The starting design is a 117-residue nanobody that sits against the strands and an adjoining loop and helix of a cupin type-2 domain-containing protein from an unclassified Pseudogymnoascus.

Target: MASALKKVAPGPREEVTPIFQYELKNCPGMTIVGARVDYPAGGFTPPHRHGGAQVVAMVTEGGILSGMNDNPPELYSEGQSFVEMPGCHHTVGQNNSQTEKAKAIVIYVVQTEVVKSGFHNLMVLDEGWE

Starting design: QVQLQESGGGLVQAGGSLRLSCAASGSTLRFFSMGWYRQAPGKQRELVAVIIGGNINYADSVKGRFTISRDNAKNTVYLQMDSLRPEDTAVYYCNAVSSRSIWDDYWGQGTQVTVSS

Co-folded model of the target and the binder:
């Protein structure tokens, strides 16, 4: 019997580099995490959720196509930002360019409990993705 | 995959010092954000110190007494613990988070620190 089939990404995965992590003193039980997202040319993020985090992304280079829930994706360019509300399904995340890189700073505000065992709960991929 | 092994824990009198070490194998630590967490009996795990994005951040309860550092040549991260107090008693865990994928995090098995009054 063949293994269950995995989904095939149309491009390479992004790199996500941690920048900071702080427990919020004015919002007990919450942690703020900062990361830099680097998309290679043609970069692709599988559909996912962020463990209940409120997410803000600010594009710092190039263009990123981003779509949430049932909404059509939109293009965000350098200097623009988008948000993902808690429980949001990030259905489209990809570099707009097949030839140039794209970058963003991403901030997560999440219950500290979610990140006490590491950051893996901040990125919950849809079934069948890796 | 990186594996982490803590060492340097033990029994120490209040006011004393310990130096914890976290040795890594399987990958170089220079491309990881490194941290120390602790968990006392009956309490939740808590952040003690972290080196992330060129920044160092300490829990308020240890600031000024504990120092996190790394030695990339030895592939090791340290926690120097000075002026120890009984409330520092806990299992201390080393944590590594990949700079390429924040979702790839690793934990050691822990080392016990016991501070007697």
């Amino acid at each position: 019997m063949a293994s269950a089939l995995k989904k095939v990404a149309p491009g390479p995965r992004e790199e996500v580099t941690p920048i900071f992590q702080y427990e919020l003193k004015n919002c007990p039980g919450m942690t703020i995490v900062g990361a830099r997202v680097d998309y290679p040319a043609g970069g692709f993020t599988p559909p996912h959720r962020h463990g209940g985090a409120q997410v803000v992304a600010m594009v710092t280079e190039g263009g990123i196509l981003s779509g949430m829930n049932d909404n059509p994706p939109e293009l965000y360019s350098e200097g623009q930002s988008f948000v993902e509300m808690p429980g949001c399904h990030h259905t489209v995340g990809q570099n707009n360019s097949q030839t140039e890189k794209a970058k963003a700073i991403v901030i997560y505000v999440v219950q500290t409990e979610v990140v006490k065992s590491g950051f893996h709960n901040l990125m919950v991929l849809d079934e069948g993705w890796e | 995959q990186v594996q982490l092994q803590e060492s340097g824990g033990g029994l120490v009198q209040a006011g004393g010092s310990l130096r914890l070490s976290c040795a890594a194998s399987g990958s170089t630590l220079r491309f990881f954000s490194m941290g120390w967490y602790r968990q006392a009996p009956g309490k939740q795990r808590e952040l003690v110190a972290v080196i992330i994005g060129g920044n160092i951040n300490y829990a308020d309860s240890v600031k000024g007494r504990f120092t996190i550092s790394r030695d990339n040549a030895k592939n090791t991260v340290y926690l120097q613990m000075d002026s120890l107090r009984p409330e520092d008693t806990a299992v201390y865990y080393c944590n590594a988070v990949s700079s390429r994928s924040i979702w790839d995090d690793y934990w050691g098995q822990g080392t016990q620190v016991t501070v007697s009054s």

The binder's CDR3 loop runs along the target's E15 to P18 strand, hydrogen-bonding backbone to backbone, and reaches a hydrophobic patch around target F119. CDR2 covers target P18 to Y22, and the framework adds polar contacts. Numbering is sequential along each chain, not by an antibody scheme, and all mutations are in the binder. The structures and binding effects, however plausible, are computed rather than measured.

Q: Binder I102 hydrogen-bonds to the backbone of target V16 and nestles against V16, P18 and F119. Is the variant with I to V at position 102 predicted to bind more strongly?

A: No, it is predicted to bind more weakly, and its placement becomes uncertain. Valine is one carbon smaller and probably fills this hydrophobic site less well.

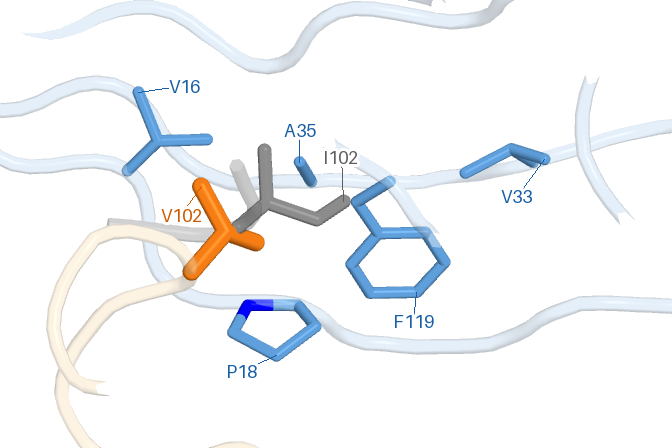
I to V at position 102, with the old side chain gray, the new one orange, and target residues including V16, P18 and F119 blue. These views use one predicted model apiece and draw its polar contacts as dashes; only those that persist from model to model count as bonds in the text.

Q: Binder S101 pairs with the backbone of target V16, W103 contacts target V16, Y108, L122 and M123, and D105 hydrogen-bonds to target F119 and H120. Does combining S to W at position 101, W to M at 103 and D to L at 105 reduce affinity?

A: Yes, predicted affinity falls sharply, and no reliable binding arrangement emerges. Leucine lacks aspartate's hydrogen-bonding side chain, but any of the three mutations could be responsible.

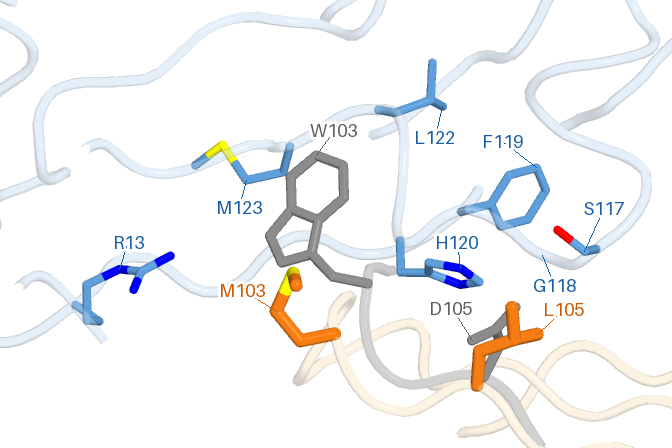
W to M at position 103 and D to L at 105, overlaid on the earlier pose near target F119, H120 and M123.

Q: In CDR2, I52 rests on target P18, I19 and F20. Does I to L at position 52 compromise recognition?

A: Yes, modelled recognition suffers badly, with no dependable fit. The two residues are equal in size, so the position of the branch probably matters against this strand.

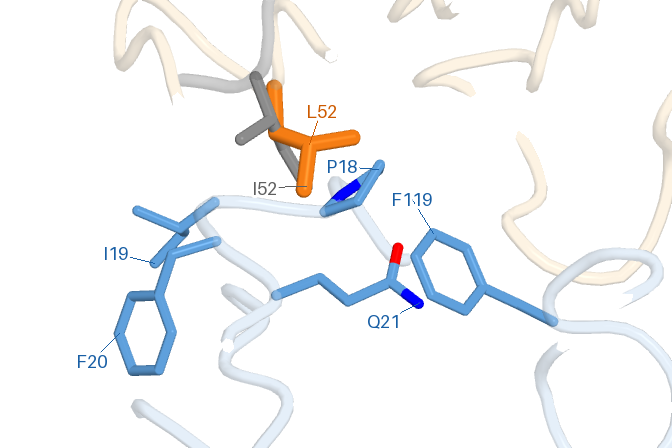
I to L at position 52, beside target P18, I19 and F20.

Q: Binder W103 lies against target V16, Y108, L122 and M123. Would W to N at position 103 improve on the working design?

A: No, it is a large predicted setback that leaves the pose in doubt. Small, polar asparagine is presumably a poor cover for this greasy patch.

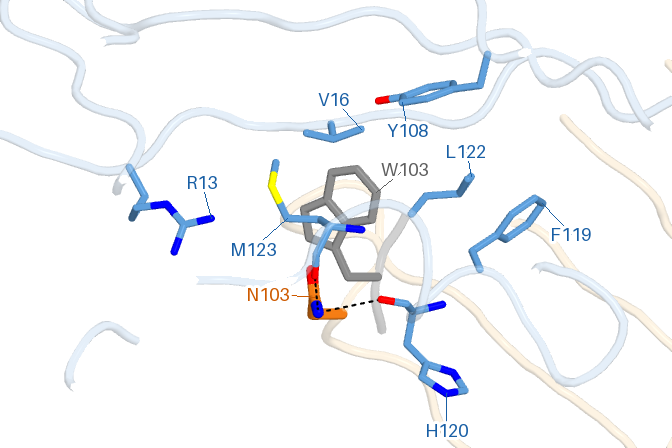
W to N at position 103, near target V16, Y108, L122 and M123.

Q: Binder R100 forms a salt bridge with target E15 and a backbone hydrogen bond with V16. Does R to L at position 100 make the binder stickier?

A: No, it is predicted to be far less sticky and cannot be placed reliably. Leucine can still make backbone bonds, so the lost charge pairing is the likely cause.

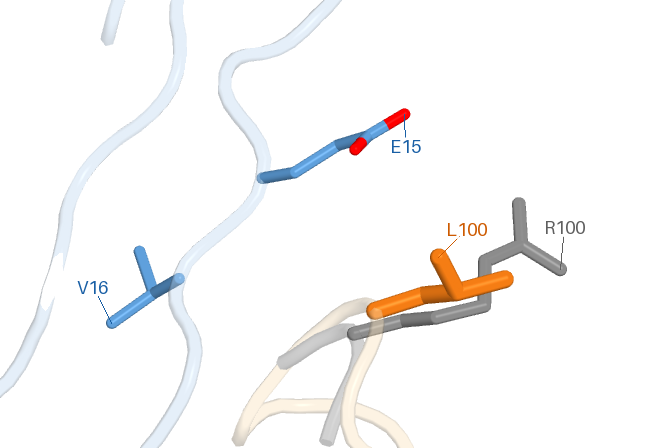
R to L at position 100, beside target E15 and V16.

Q: Binder I102 touches target V16, P18 and F119 while bonding to the V16 backbone. Does I to P at position 102 make a better binder?

A: No, the prediction is a much worse one, without a settled pose. Proline has no backbone NH and constrains the chain, which probably disrupts pairing with the target strand.

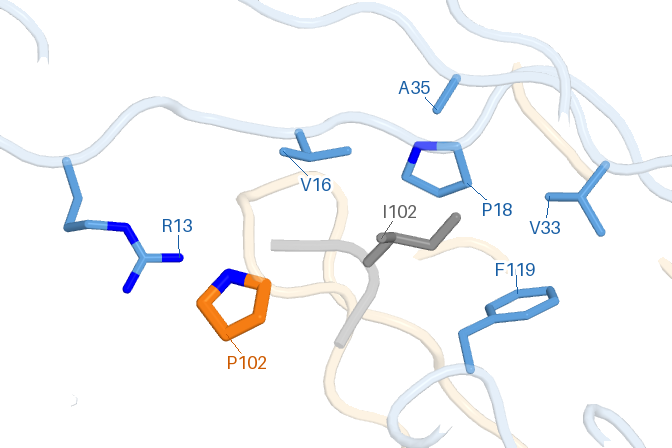
I to P at position 102, overlaid on the earlier pose near target V16, P18 and F119.

Q: Binder S98 only grazes target V16 and P18, while S101 bonds to the V16 backbone. Is the variant with S to M at position 98 and S to V at 101 predicted to bind more strongly?

A: No, predicted binding is far weaker, and the new contacts are uncertain. Methionine may crowd the loop, or branched valine may alter its shape; the effects cannot be separated.

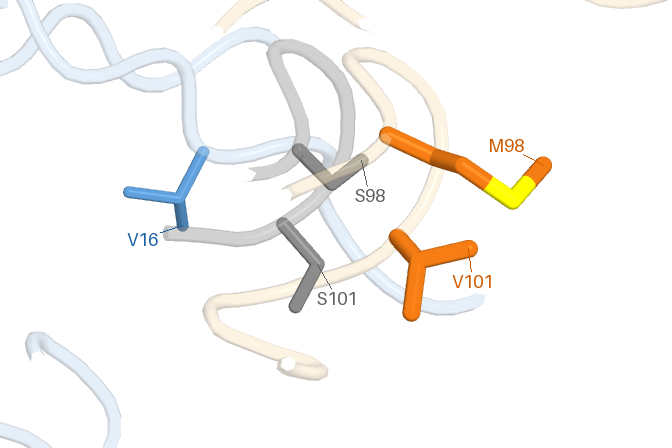
S to M at position 98 and S to V at 101, with target V16.

Q: The rings of binder W103 meet target V16, Y108, L122 and M123. Does W to F at position 103 reduce affinity?

A: No, predicted affinity increases, and this becomes the working design. F103 gives up target Y108 but keeps the other partners, and binder R100 now also lies against target E15. A smaller aromatic ring may let the loop settle while still covering the patch.

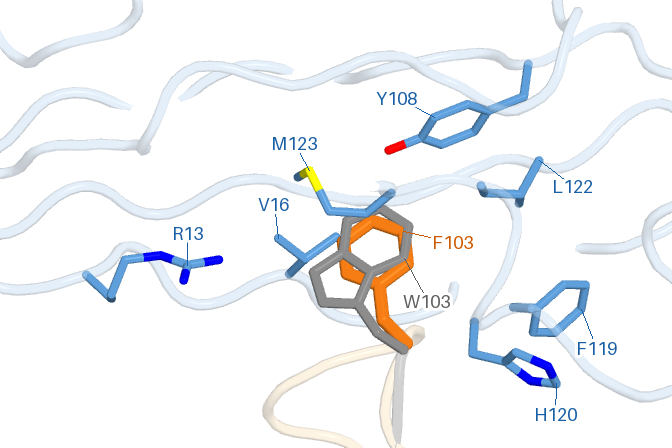
W to F at position 103, near target V16, Y108, L122 and M123.

Q: Binder S98 brushes target P18, F103 covers target V16, L122 and M123, and D105 touches target G118 and hydrogen-bonds to F119 and H120. Does combining S to K at position 98, F to K at 103 and D to F at 105 compromise recognition?

A: Yes, predicted recognition is severely compromised, with no trustworthy pose. Charge on the hydrophobic patch, crowding and lost hydrogen bonds could all contribute.

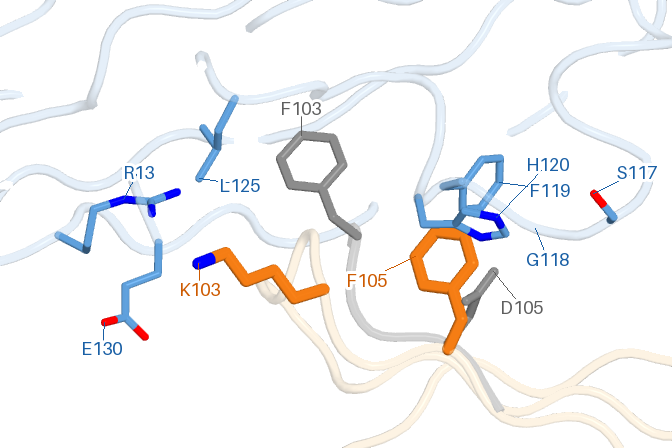
F to K at position 103 and D to F at 105, overlaid on the earlier pose near target G118, F119 and H120.

Q: In CDR2, G53 hardly reaches target P18 and I19. Would G to A at position 53 improve on the working design?

A: No, it is predicted to be a lateral change and is not kept. The added methyl meets target I19, and binder I52 gains contact with target Q21, apparently for little net benefit.

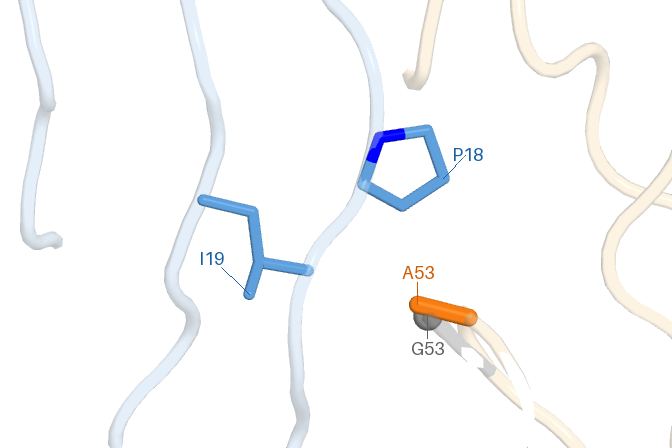
G to A at position 53, beside target P18 and I19.

Q: In CDR3, V97 leans on target F119. Does V to W at position 97 make the binder stickier?

A: No, it is expected to be much less sticky, and it finds no clear seat. Tryptophan is probably too bulky for the space beside that ring.

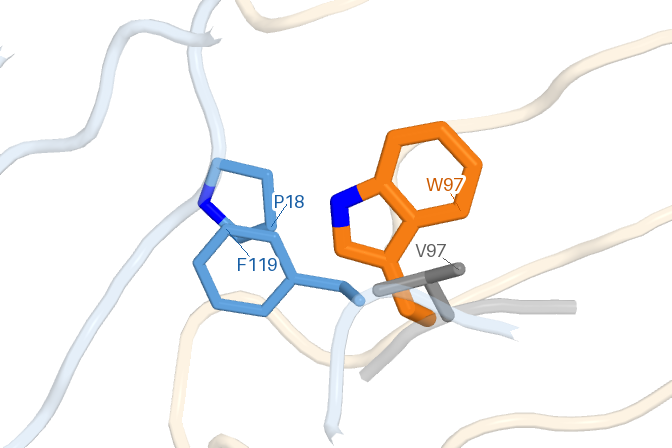
V to W at position 97, near target P18 and F119.

Q: Binder I102 sits among target V16, P18 and F119. Does I to F at position 102 make a better binder?

A: No, it is modelled as far worse, with no convincing placement. Being hydrophobic seems insufficient here, perhaps because a broad, rigid ring cannot adapt to the site.

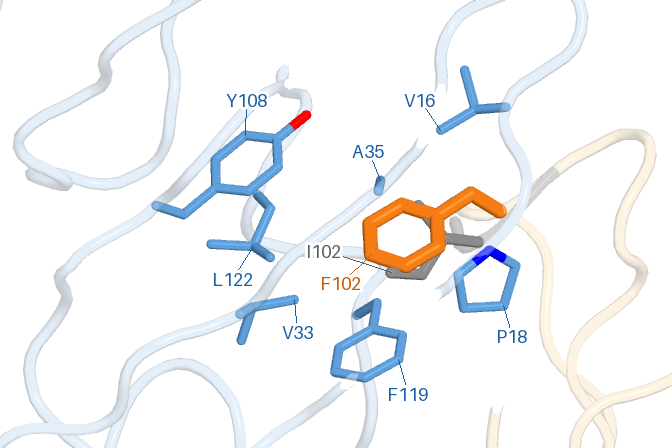
I to F at position 102, among target V16, P18, Y108 and F119.

Q: Binder S101 holds target V16 through a backbone hydrogen bond. Is the variant with S to N at position 101 predicted to bind more strongly?

A: Yes, predicted binding is stronger, and the mutation is carried forward. N101 makes the same backbone bond, so the contacts do not explain the gain.

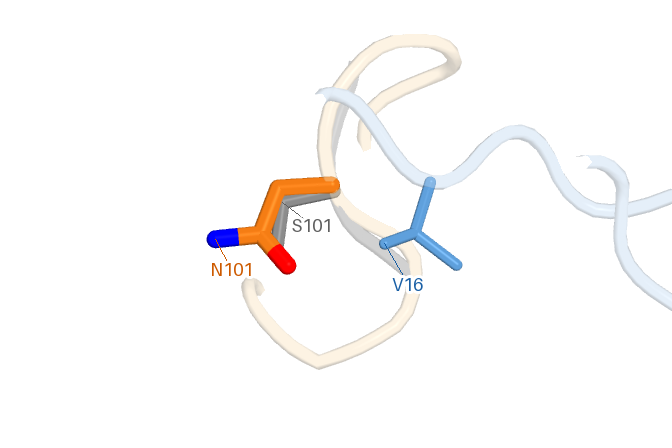
S to N at position 101, beside target V16.

Q: Besides its backbone bond, binder I102 offers a nonpolar surface to target V16, P18 and F119. Does I to S at position 102 reduce affinity?

A: Yes, computed affinity drops steeply, and the pose is unresolved. Small, polar serine likely leaves the hydrophobic site unfilled.

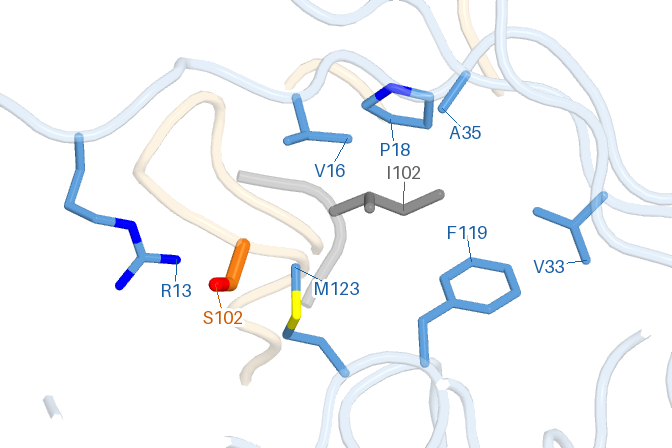
I to S at position 102, overlaid on the earlier pose near target V16, P18 and F119.

Q: The backbone of binder S99 bonds to target T17, and I102 contacts target V16, P18 and F119. Does S to I at position 99 with I to M at 102 compromise recognition?

A: No, predicted recognition improves, and both join the working design. The backbone bonds persist, and M102 adds target A35 and Y108 to the old partners. Binder F103 gains target F119, while binder D105 loses its hydrogen bond to target H120. Flexible methionine may reach deeper into the site, though I99 could share the credit.

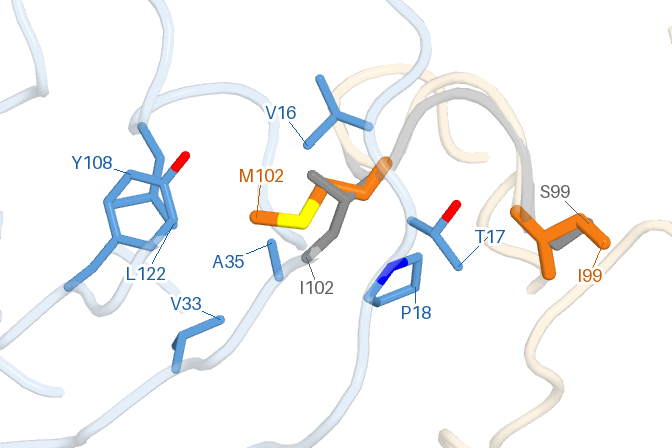
S to I at position 99 and I to M at 102, near target V16, T17, A35 and Y108.

Q: In CDR1, S33 skims target P18; in CDR2, N57 now bonds to the backbone of target Q21 and rests on Y22. Would S to K at position 33 with N to I at 57 improve on the working design?

A: No, it is a major predicted setback. K33 presses on target P18 and F119, while binder V97 loses its contact with F119. I57 keeps target Y22 but drops the hydrogen bond. That loss, or lysine's charge on a nonpolar surface, may be the cost.

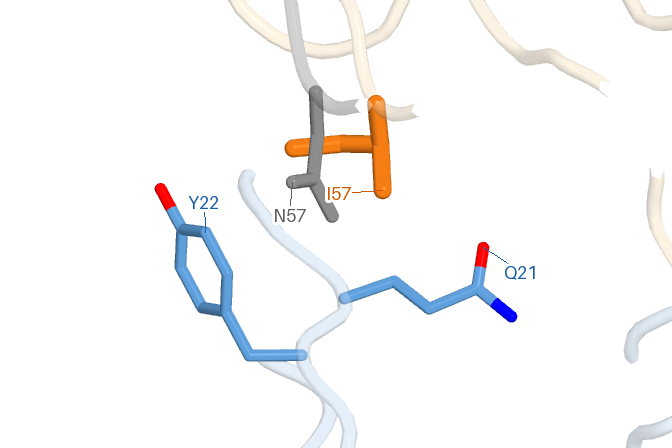
N to I at position 57, beside target Q21 and Y22.

Q: Binder G53 lightly touches target P18 and I19, S98 grazes target V16 and P18, and binder D104 has no steady target partner. Does combining G to A at position 53, S to G at 98 and D to L at 104 make the binder stickier?

A: Yes, it is predicted to be stickier, and all three are kept. A53 meets target I19, G98 remains marginal, L104 makes no lasting contact, and binder D105 regains its bond to target H120. A53 alone is neutral in an earlier design, so the gain may come from how CDR3 sits, or from the combination.

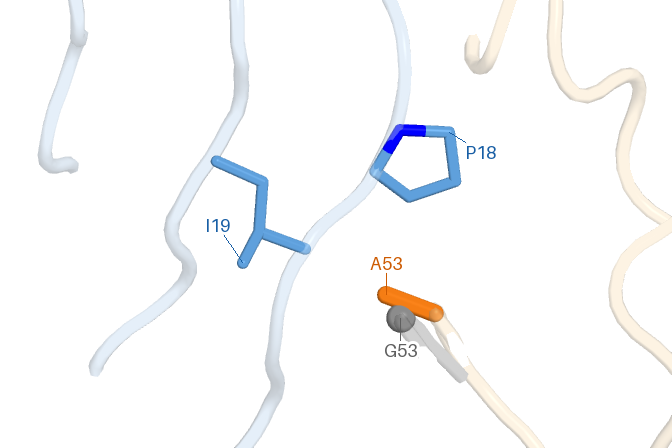
G to A at position 53, with target P18 and I19.

Q: In CDR1, M34 makes no consistent contact with the target. Does M to L at position 34 make a better binder?

A: No, predicted binding is about the same, and M34 stays. Leucine also lies outside the interface, which probably explains the indifference.

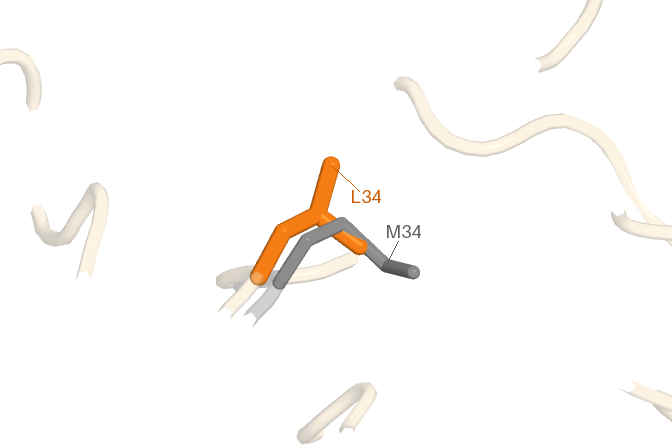
M to L at position 34, with no target residue close enough to be drawn.

The best design overall carries A53, G98, I99, N101, M102, F103 and L104. It is predicted to bind far better than the starting design, with a confidently modelled interface.

Final design: QVQLQESGGGLVQAGGSLRLSCAASGSTLRFFSMGWYRQAPGKQRELVAVIIAGNINYADSVKGRFTISRDNAKNTVYLQMDSLRPEDTAVYYCNAVGIRNMFLDYWGQGTQVTVSS

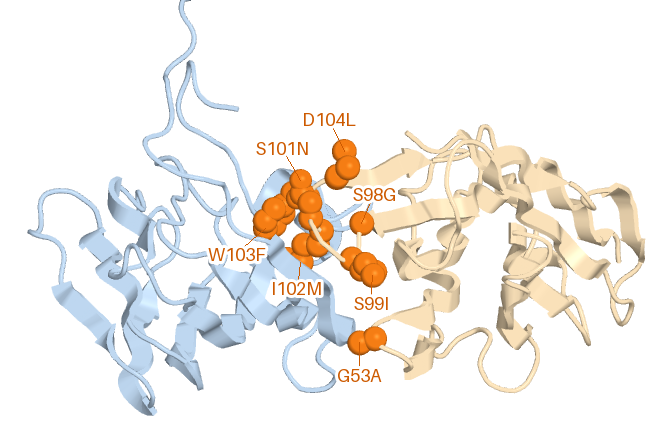
The final complex, with the target pale blue, the binder pale orange, and side chains that differ from the start as orange spheres.

Against this target, the predictions favor a CDR3 whose backbone at positions 99 to 102 pairs with target V16 and T17, with arginine at 100 opposite target E15 and asparagine at 101. For the hydrophobic patch they favor compact valine at 97, phenylalanine at 103, and isoleucine or methionine at 102, the latter tested only alongside I99. In CDR2 they favor isoleucine at 52 over target P18 to F20. Hydrogen-bonding side chains at binder 57 and 105 and a small residue at 98 also look preferable, though that evidence comes from combined mutations.

The predictions disfavor losing the charge at 100, adding bulk at 97, shifting the branch at 52, placing small polar residues at 102 or 103, and putting a shorter side chain, proline or an aromatic ring at 102.